Side-chain changes in a minibinder against ribosomal protein bS6m

The target was small ribosomal subunit protein bS6m from Propithecus coquereli.

Target sequence: MPRYELALILKAMQRPETAAALKRTIEALMDRGAVVRALENLGERALPYKMSVHSQRHSRGGYFLVDFYAPTTAVESMMEHLSRDIDVIRPNIIKHPLTQEVKECEGIVPVPLEEKLYSTKKKKK

Starting binder sequence: GDKERAKRLEEIVKERKKEVREKYPNAPKEKLELFDRLMEQLVDMIDFFEDESEIEKFLDILESQLQ

Here is the predicted structure of the unmutated complex.
Amino acid sequence: MPRYELALILKAMQRPETAAALKRTIEALMDRGAVVRALENLGERALPYKMSVHSQRHSRGGYFLVDFYAPTTAVESMMEHLSRDIDVIRPNIIKHPLTQEVKECEGIVPVPLEEKLYSTKKKKK
Amino acid sequence: GDKERAKRLEEIVKERKKEVREKYPNAPKEKLELFDRLMEQLVDMIDFFEDESEIEKFLDILESQLQ
Repeated sequence: MPRYELALILKAMQRPETAAALKRTIEALMDRGAVVRALENLGERALPYKMSVHSQRHSRGGYFLVDFYAPTTAVESMMEHLSRDIDVIRPNIIKHPLTQEVKECEGIVPVPLEEKLYSTKKKKK
Repeated sequence: GDKERAKRLEEIVKERKKEVREKYPNAPKEKLELFDRLMEQLVDMIDFFEDESEIEKFLDILESQLQ
């Protein structure tokens, strides 16, 4: 199974609500066949720009990283699930940078945190 | 306060490590080590939980990866 990283920005909420949102996110991953590898709390931070999602404007969010293995087919389904979650400001799933690190045909550059959190698979701006 | 909570969390970690090894005696060592690491990461996130029982519930979810 390929290895992915979910960069998750949750709505600024009280601790019980934030924990519940993270927990249901992990459950949804595992329901889709994922194996969670690591969890990291990056803390509540100001967003680099105000984001409007689910009819609310946000200037702050709770930042998390989830490292997991999953079938390729689960990624799109998981993104759709997260996009409907009203407590999720921004989900972004990228292929983990270390998945192909053993191959030395090209330089390996770590993906900056900003790119993990805000990048999309769409064309650059 | 925080030191008393940290001590309770250490006890939770210690007990769960033992419990999962008894419950899943055939689990590969790599999966057990992964579970232990995830458990420590959850403890590092205690500030996002109301109490230690929420950590236990989260561990129950992650424990299913040992099956």

All structures and outcomes here were computed predictions, and none was tested by experiment.

The first mutant carried Lys57Glu, in the binder's third helix, and its predicted affinity far exceeded that of the starting design. Lys57 had only grazed target Lys23, whereas Glu57 settled against it. Replacing a positive charge with a negative one beside a lysine plausibly turned repulsion into attraction. Binder Phe58 also took over from Phe49 in touching target Ala19. This became the working design.

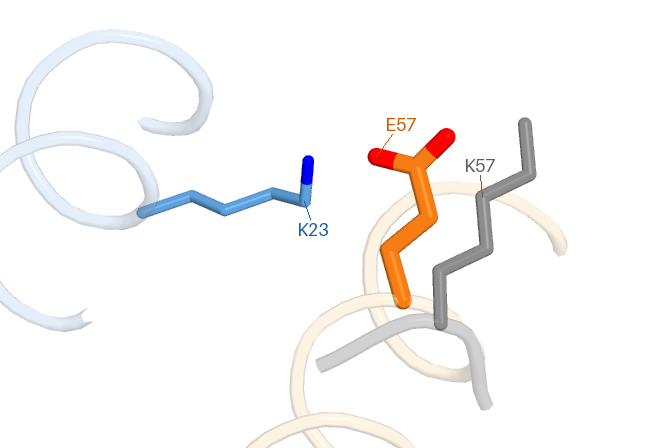
Lys57Glu beside target Lys23, with the old side chain gray, the new one orange and target residues blue. Throughout, dashed lines are the polar contacts of just the one model drawn; the text goes by what most predictions agree on, which may be fewer bonds.

Together, Leu38Phe, Glu50Ala and Glu54Met likely disfavored complex formation by a wide margin. Leu38, in the second helix, had rested on target Val36, Arg37 and Ala38. Glu50, in the following loop, had met target Arg15 and Pro16, and Glu54 lay at the fringe. The mutant could not be placed reliably on the target, so crowding by the larger Phe38 was only a guess. The changes were dropped.

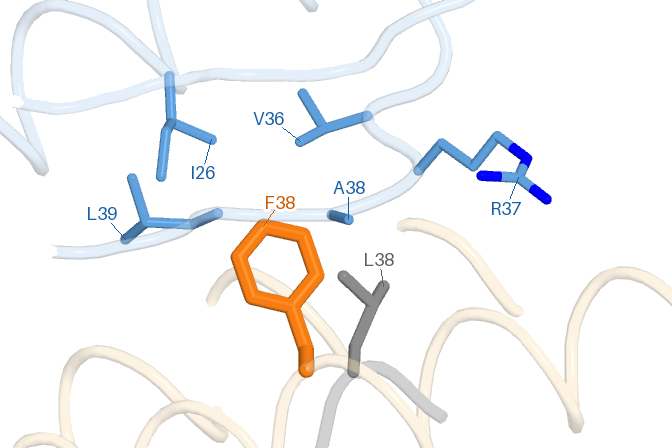
Leu38Phe with target Ile26, Val36, Arg37, Ala38 and Leu39.

A mutant with Gln41Asn and Leu62Phe was built from the working design and was predicted to be the stronger binder. In the second helix, the shorter Asn41 kept the hydrogen bond to the backbone of target Leu39 and also leaned against that residue. In the third, Leu62 had scarcely reached the target, while Phe62 covered a hydrophobic patch of target Ile26, Met30 and Val36. Either change could have helped, and both were kept.

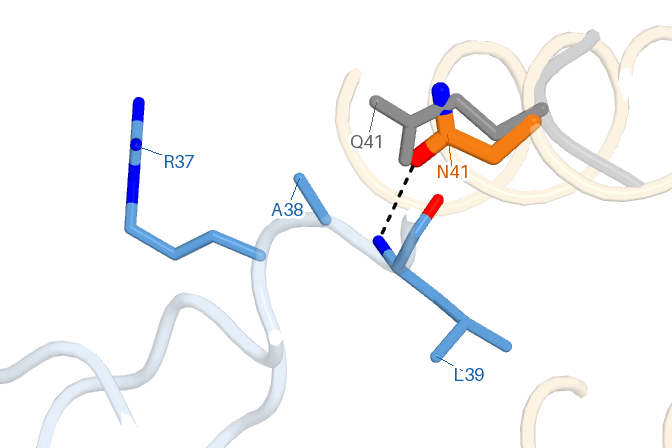
Gln41Asn with target Arg37, Ala38 and Leu39.

Asp47Gln and Glu50Asp, around the end of the binder's second helix, had a roughly neutral influence on predicted binding. The backbone hydrogen bond from position 47 to target Arg15 faded to a light touch. Asp50 retained both the salt bridge that Glu50 now made with Arg15 and the contact with target Pro16. Neither change was adopted.

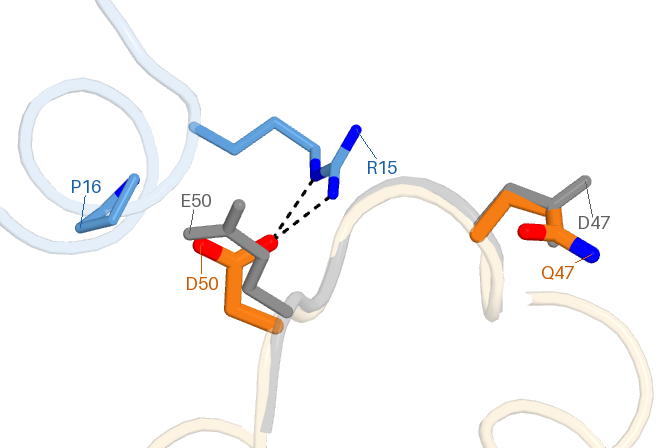
Glu50Asp and Asp47Gln with target Arg15 and Pro16.

Under Gln65Met, the modelled interface became weaker. Gln65, near the end of the third helix, had lain against target Met30, Val35 and Val36 and hydrogen-bonded to the Val36 backbone. Methionine lost that bond and only brushed those residues. Despite the hydrophobic surroundings, the amide apparently anchored the side chain to the target's strand, and Gln65 stayed.

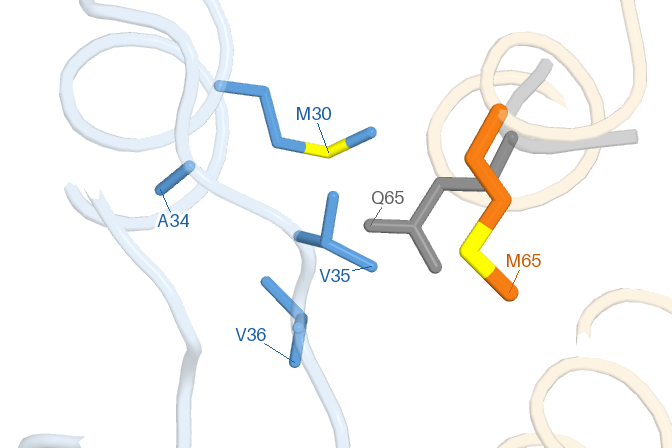
Gln65Met with target Met30, Ala34, Val35 and Val36.

Following Glu50Lys, the predicted complex was about equally stable. Lys50 gave up the salt bridge to target Arg15 but still touched target Pro16. Since even charge reversal was tolerated, the bridge seemed to contribute little, perhaps because water competes well for charges on a loop. The working design kept Glu50.

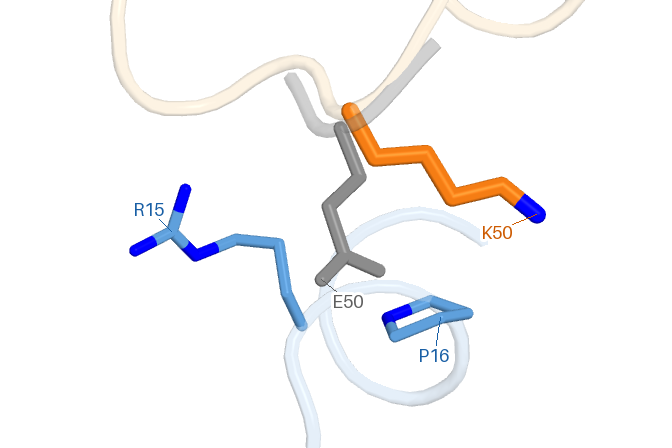
Glu50Lys with target Arg15 and Pro16.

The computed affinity conferred by Leu34Ile, Glu54Asp and Ile61Leu exceeded that of the working design. Ile34 met target Arg37 as leucine had. In the third helix, Asp54 made firmer contact with target Ala19, and Leu61 added target Ile26 to the existing contacts with Lys23, Glu27 and Met30. Binder Asn41 lost touch with target Ala38. A closer fit between the two helices may have explained the gain, though no change was isolated. All three were carried forward.

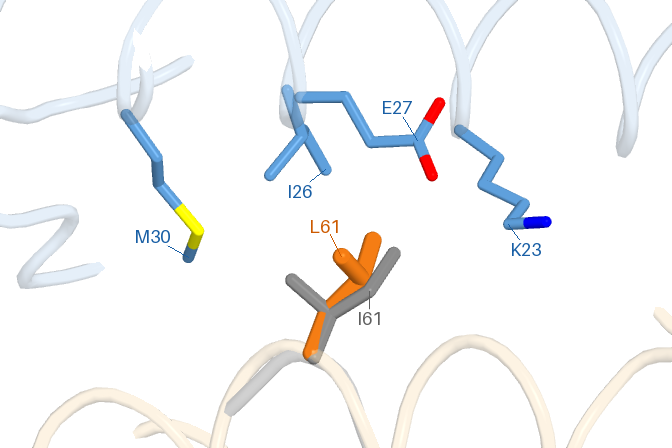
Ile61Leu with target Lys23, Ile26, Glu27 and Met30.

Arg5Phe, Phe49Met and Phe62Tyr were predicted to disfavor complex formation strongly. Arg5, in the first helix, had sat near the like charge of target Arg15, and Phe49 had skimmed the same residue; neither replacement held a contact. Tyr62 only grazed the hydrophobic patch, possibly because its hydroxyl was hard to bury. Binder Phe48 lost target Leu22, Phe58 lost target Ile26, and the Glu50 salt bridge broke, suggesting a wider loosening. The mutant was set aside.

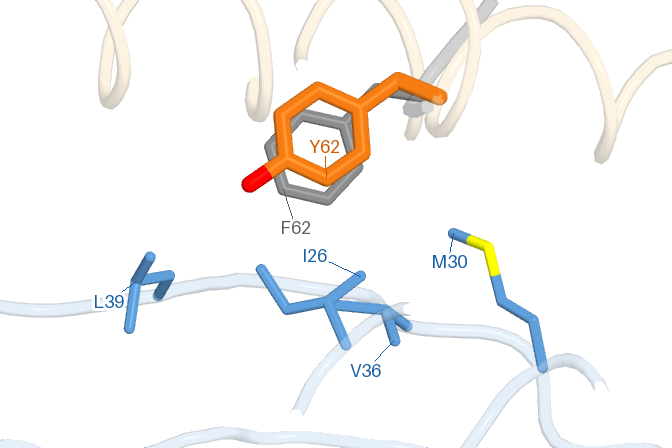
Phe62Tyr with target Ile26, Met30, Val36 and Leu39.

The mutant with Glu57Leu and Phe58Ile, both in the third helix, was the weaker binder in the prediction. Leu57 still touched target Lys23 but offered no opposite charge. Phe58 had spanned target Ala19, Leu22, Lys23 and Ile26, whereas the smaller Ile58 reached only Lys23. Binder Leu61 also parted from Lys23, and Glu50 from target Arg15. Lost charge and lost hydrophobic cover could each have mattered, and neither change was kept.

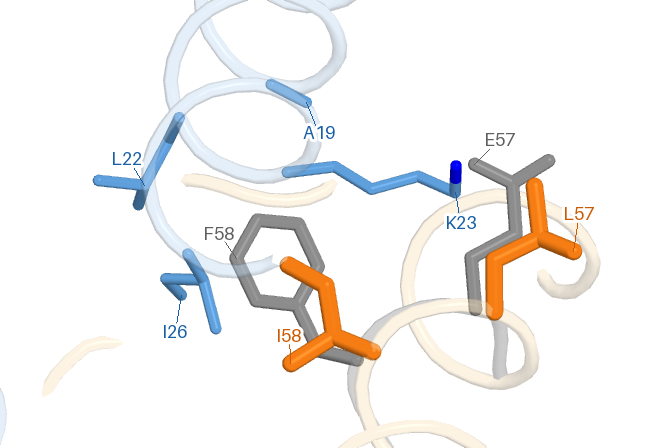
Phe58Ile and Glu57Leu with target Ala19, Leu22, Lys23 and Ile26.

Glu50Gln, in the binder's loop, had little influence on predicted binding. Like lysine before it, the neutral glutamine stayed against target Pro16 and let go of target Arg15, again suggesting that the salt bridge was dispensable. The working design was unchanged.

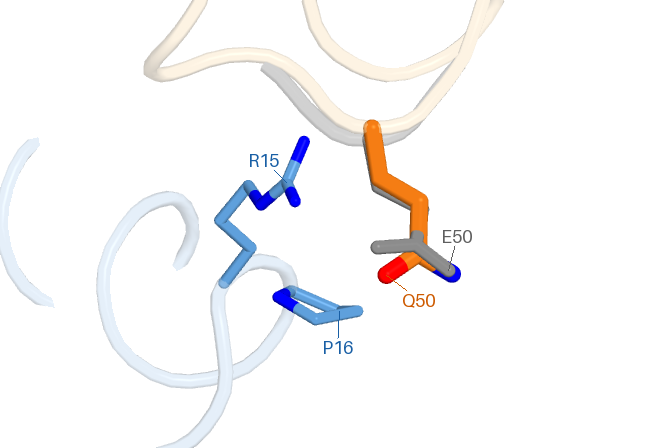
Glu50Gln with target Arg15 and Pro16.

Under Phe58Leu and Gln65Met, the computed interface grew weaker. Of the ring's partners on the target helix, Leu58 retained only Lys23, just as isoleucine had. Met65 lost the hydrogen bond to target Val36 and made no lasting contact. Because Gln65Met had already been unfavorable alone, the cost of Leu58 remained uncertain. Both changes were discarded.

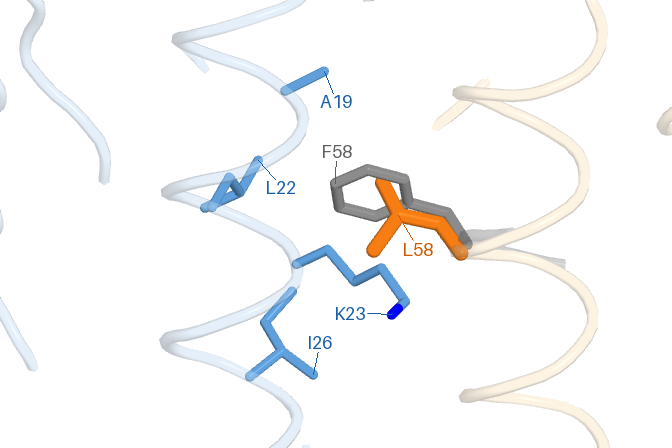
Phe58Leu with target Ala19, Leu22, Lys23 and Ile26.

Following Ile34Leu, Arg37His and Phe49Ile, the modelled complex was far less stable. Leu34 still lay against target Arg37, and Ile49 lost an already faint contact with target Arg15. Binder Arg37, in the second helix, had hydrogen-bonded to the backbone of target Arg37 despite their like charges; the shorter His37 instead rested on target Ala38. That bond may have outweighed the repulsion, although Phe49 could also have supported the binder's own fold. None of the changes was retained.

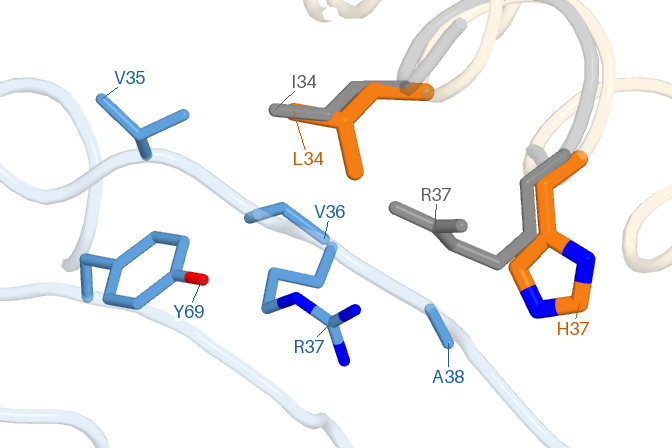
Ile34Leu and Arg37His with target Val35, Val36, Arg37, Ala38 and Tyr69.

With Arg5Phe, Asp47Glu and Glu50Arg, predicted affinity trailed that of the working design. Phe5 had no stable partner on the target, position 47 lost its backbone hydrogen bond to target Arg15, and Arg50 touched only target Pro16. Similar losses at 47 and 50 had been tolerated earlier. Perhaps more telling, binder Phe48 left target Ala19 and Leu22 for target Arg15 and Asn41, while Met45 parted from target Asn41. The mutant was not taken further.

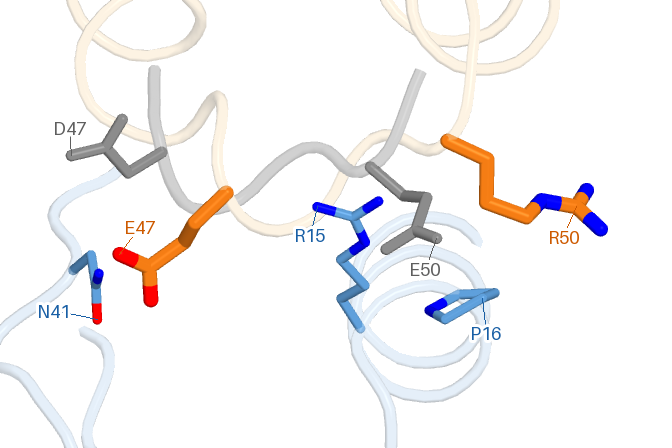
Glu50Arg and Asp47Glu with target Arg15, Pro16 and Asn41.

Phe48His, Glu57Gln and Ser64Thr likely disfavored complex formation heavily. Phe48, at the end of the second helix, had nestled among target Thr18, Ala19, Leu22 and Phe64. The more polar His48 kept Phe64 but abandoned the others and hydrogen-bonded to target Asn41, probably a poor trade for hydrophobic burial. Gln57 met target Lys23 without a charge, binder Leu61 lost that lysine, and Thr64 remained as marginal as serine. The changes were dropped together.

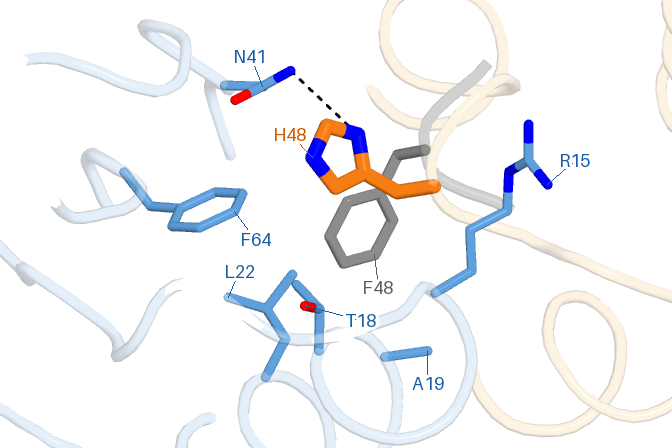
Phe48His with target Arg15, Thr18, Ala19, Leu22, Asn41 and Phe64.

The Phe62Leu mutant was predicted to bind neither more strongly nor more weakly than the working design. Leu62 withdrew from target Ile26 and Val36 and only skimmed Met30, while binder Leu38 replaced Met45 against target Leu39. The ring was thus not essential here, perhaps because Leu61 now also covered Ile26. Its earlier partner, Gln41Asn, may therefore have supplied that pair's gain. Phe62 was retained.

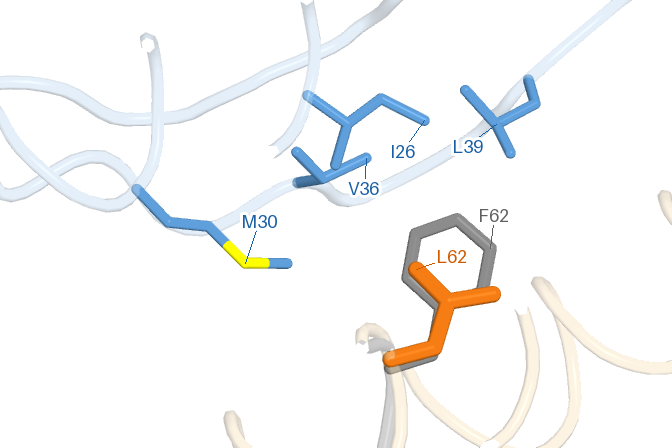
Phe62Leu with target Ile26, Met30, Val36 and Leu39.

Arg5Tyr, Phe48Gln and Glu50Trp sharply disfavored predicted binding. Tyr5 found no lasting contact, and Trp50 lay against target Arg15 and Pro16 without a salt bridge. Gln48, like histidine, hydrogen-bonded to target Asn41, and it left target Thr18, Ala19, Leu22 and Phe64, although binder Met45 picked up Phe64. Given the tolerance at position 50, losing the Phe48 ring seemed the likeliest cause, though Tyr5 could have contributed. The working design stood.

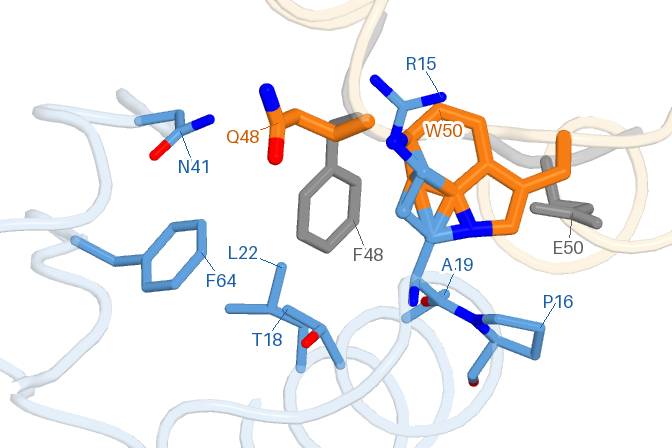
Phe48Gln and Glu50Trp with target Arg15, Pro16, Thr18, Ala19, Leu22, Asn41 and Phe64.

The best design overall carried Leu34Ile, Gln41Asn, Glu54Asp, Lys57Glu, Ile61Leu and Leu62Phe. It was predicted to bind far better than the starting design, with a confidently modelled interface.

Final binder sequence: GDKERAKRLEEIVKERKKEVREKYPNAPKEKLEIFDRLMENLVDMIDFFEDESDIEEFLDLFESQLQ

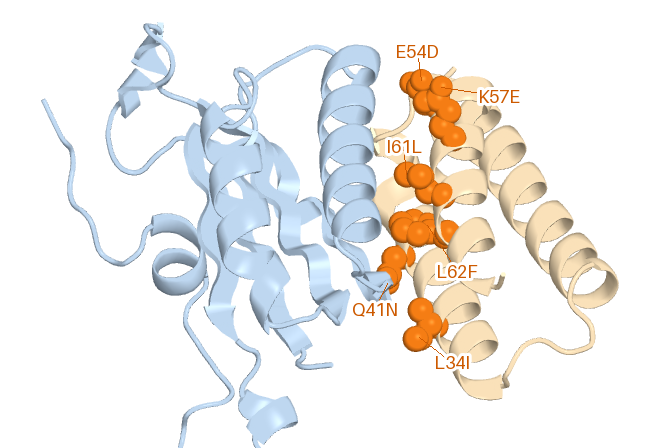
The final complex, with the target pale blue, the binder pale orange and side chains that differ from the start as orange spheres.

Overall, the predictions favored a binder that laid hydrophobic side chains along the target's helix and hydrogen-bonded to the backbone of its neighboring strand. The clearest preferences, each shown by a single change, were glutamate over lysine at binder position 57, facing target Lys23, and glutamine over methionine at 65, bonding to target Val36. Evidence from combined changes pointed to phenylalanine at 48 and 58, covering target Ala19 and Leu22, and to leucine at 61, against target Ile26 and Met30. Along the strand, the favored design used Arg37 and Asn41 for backbone hydrogen bonds, with Ile34, Leu38 and Met45 providing nonpolar contact.

Position 62 accepted phenylalanine or leucine, and position 50 accepted acidic, neutral or lysine side chains. The predictions argued against polar residues at 48, smaller ones at 58, and giving up the backbone bonds from 37 or 65. Phe38, Tyr62, aromatic residues at 5 and replacements for Phe49 appeared only in unfavorable combinations, so they warranted caution, although their individual effects were unknown.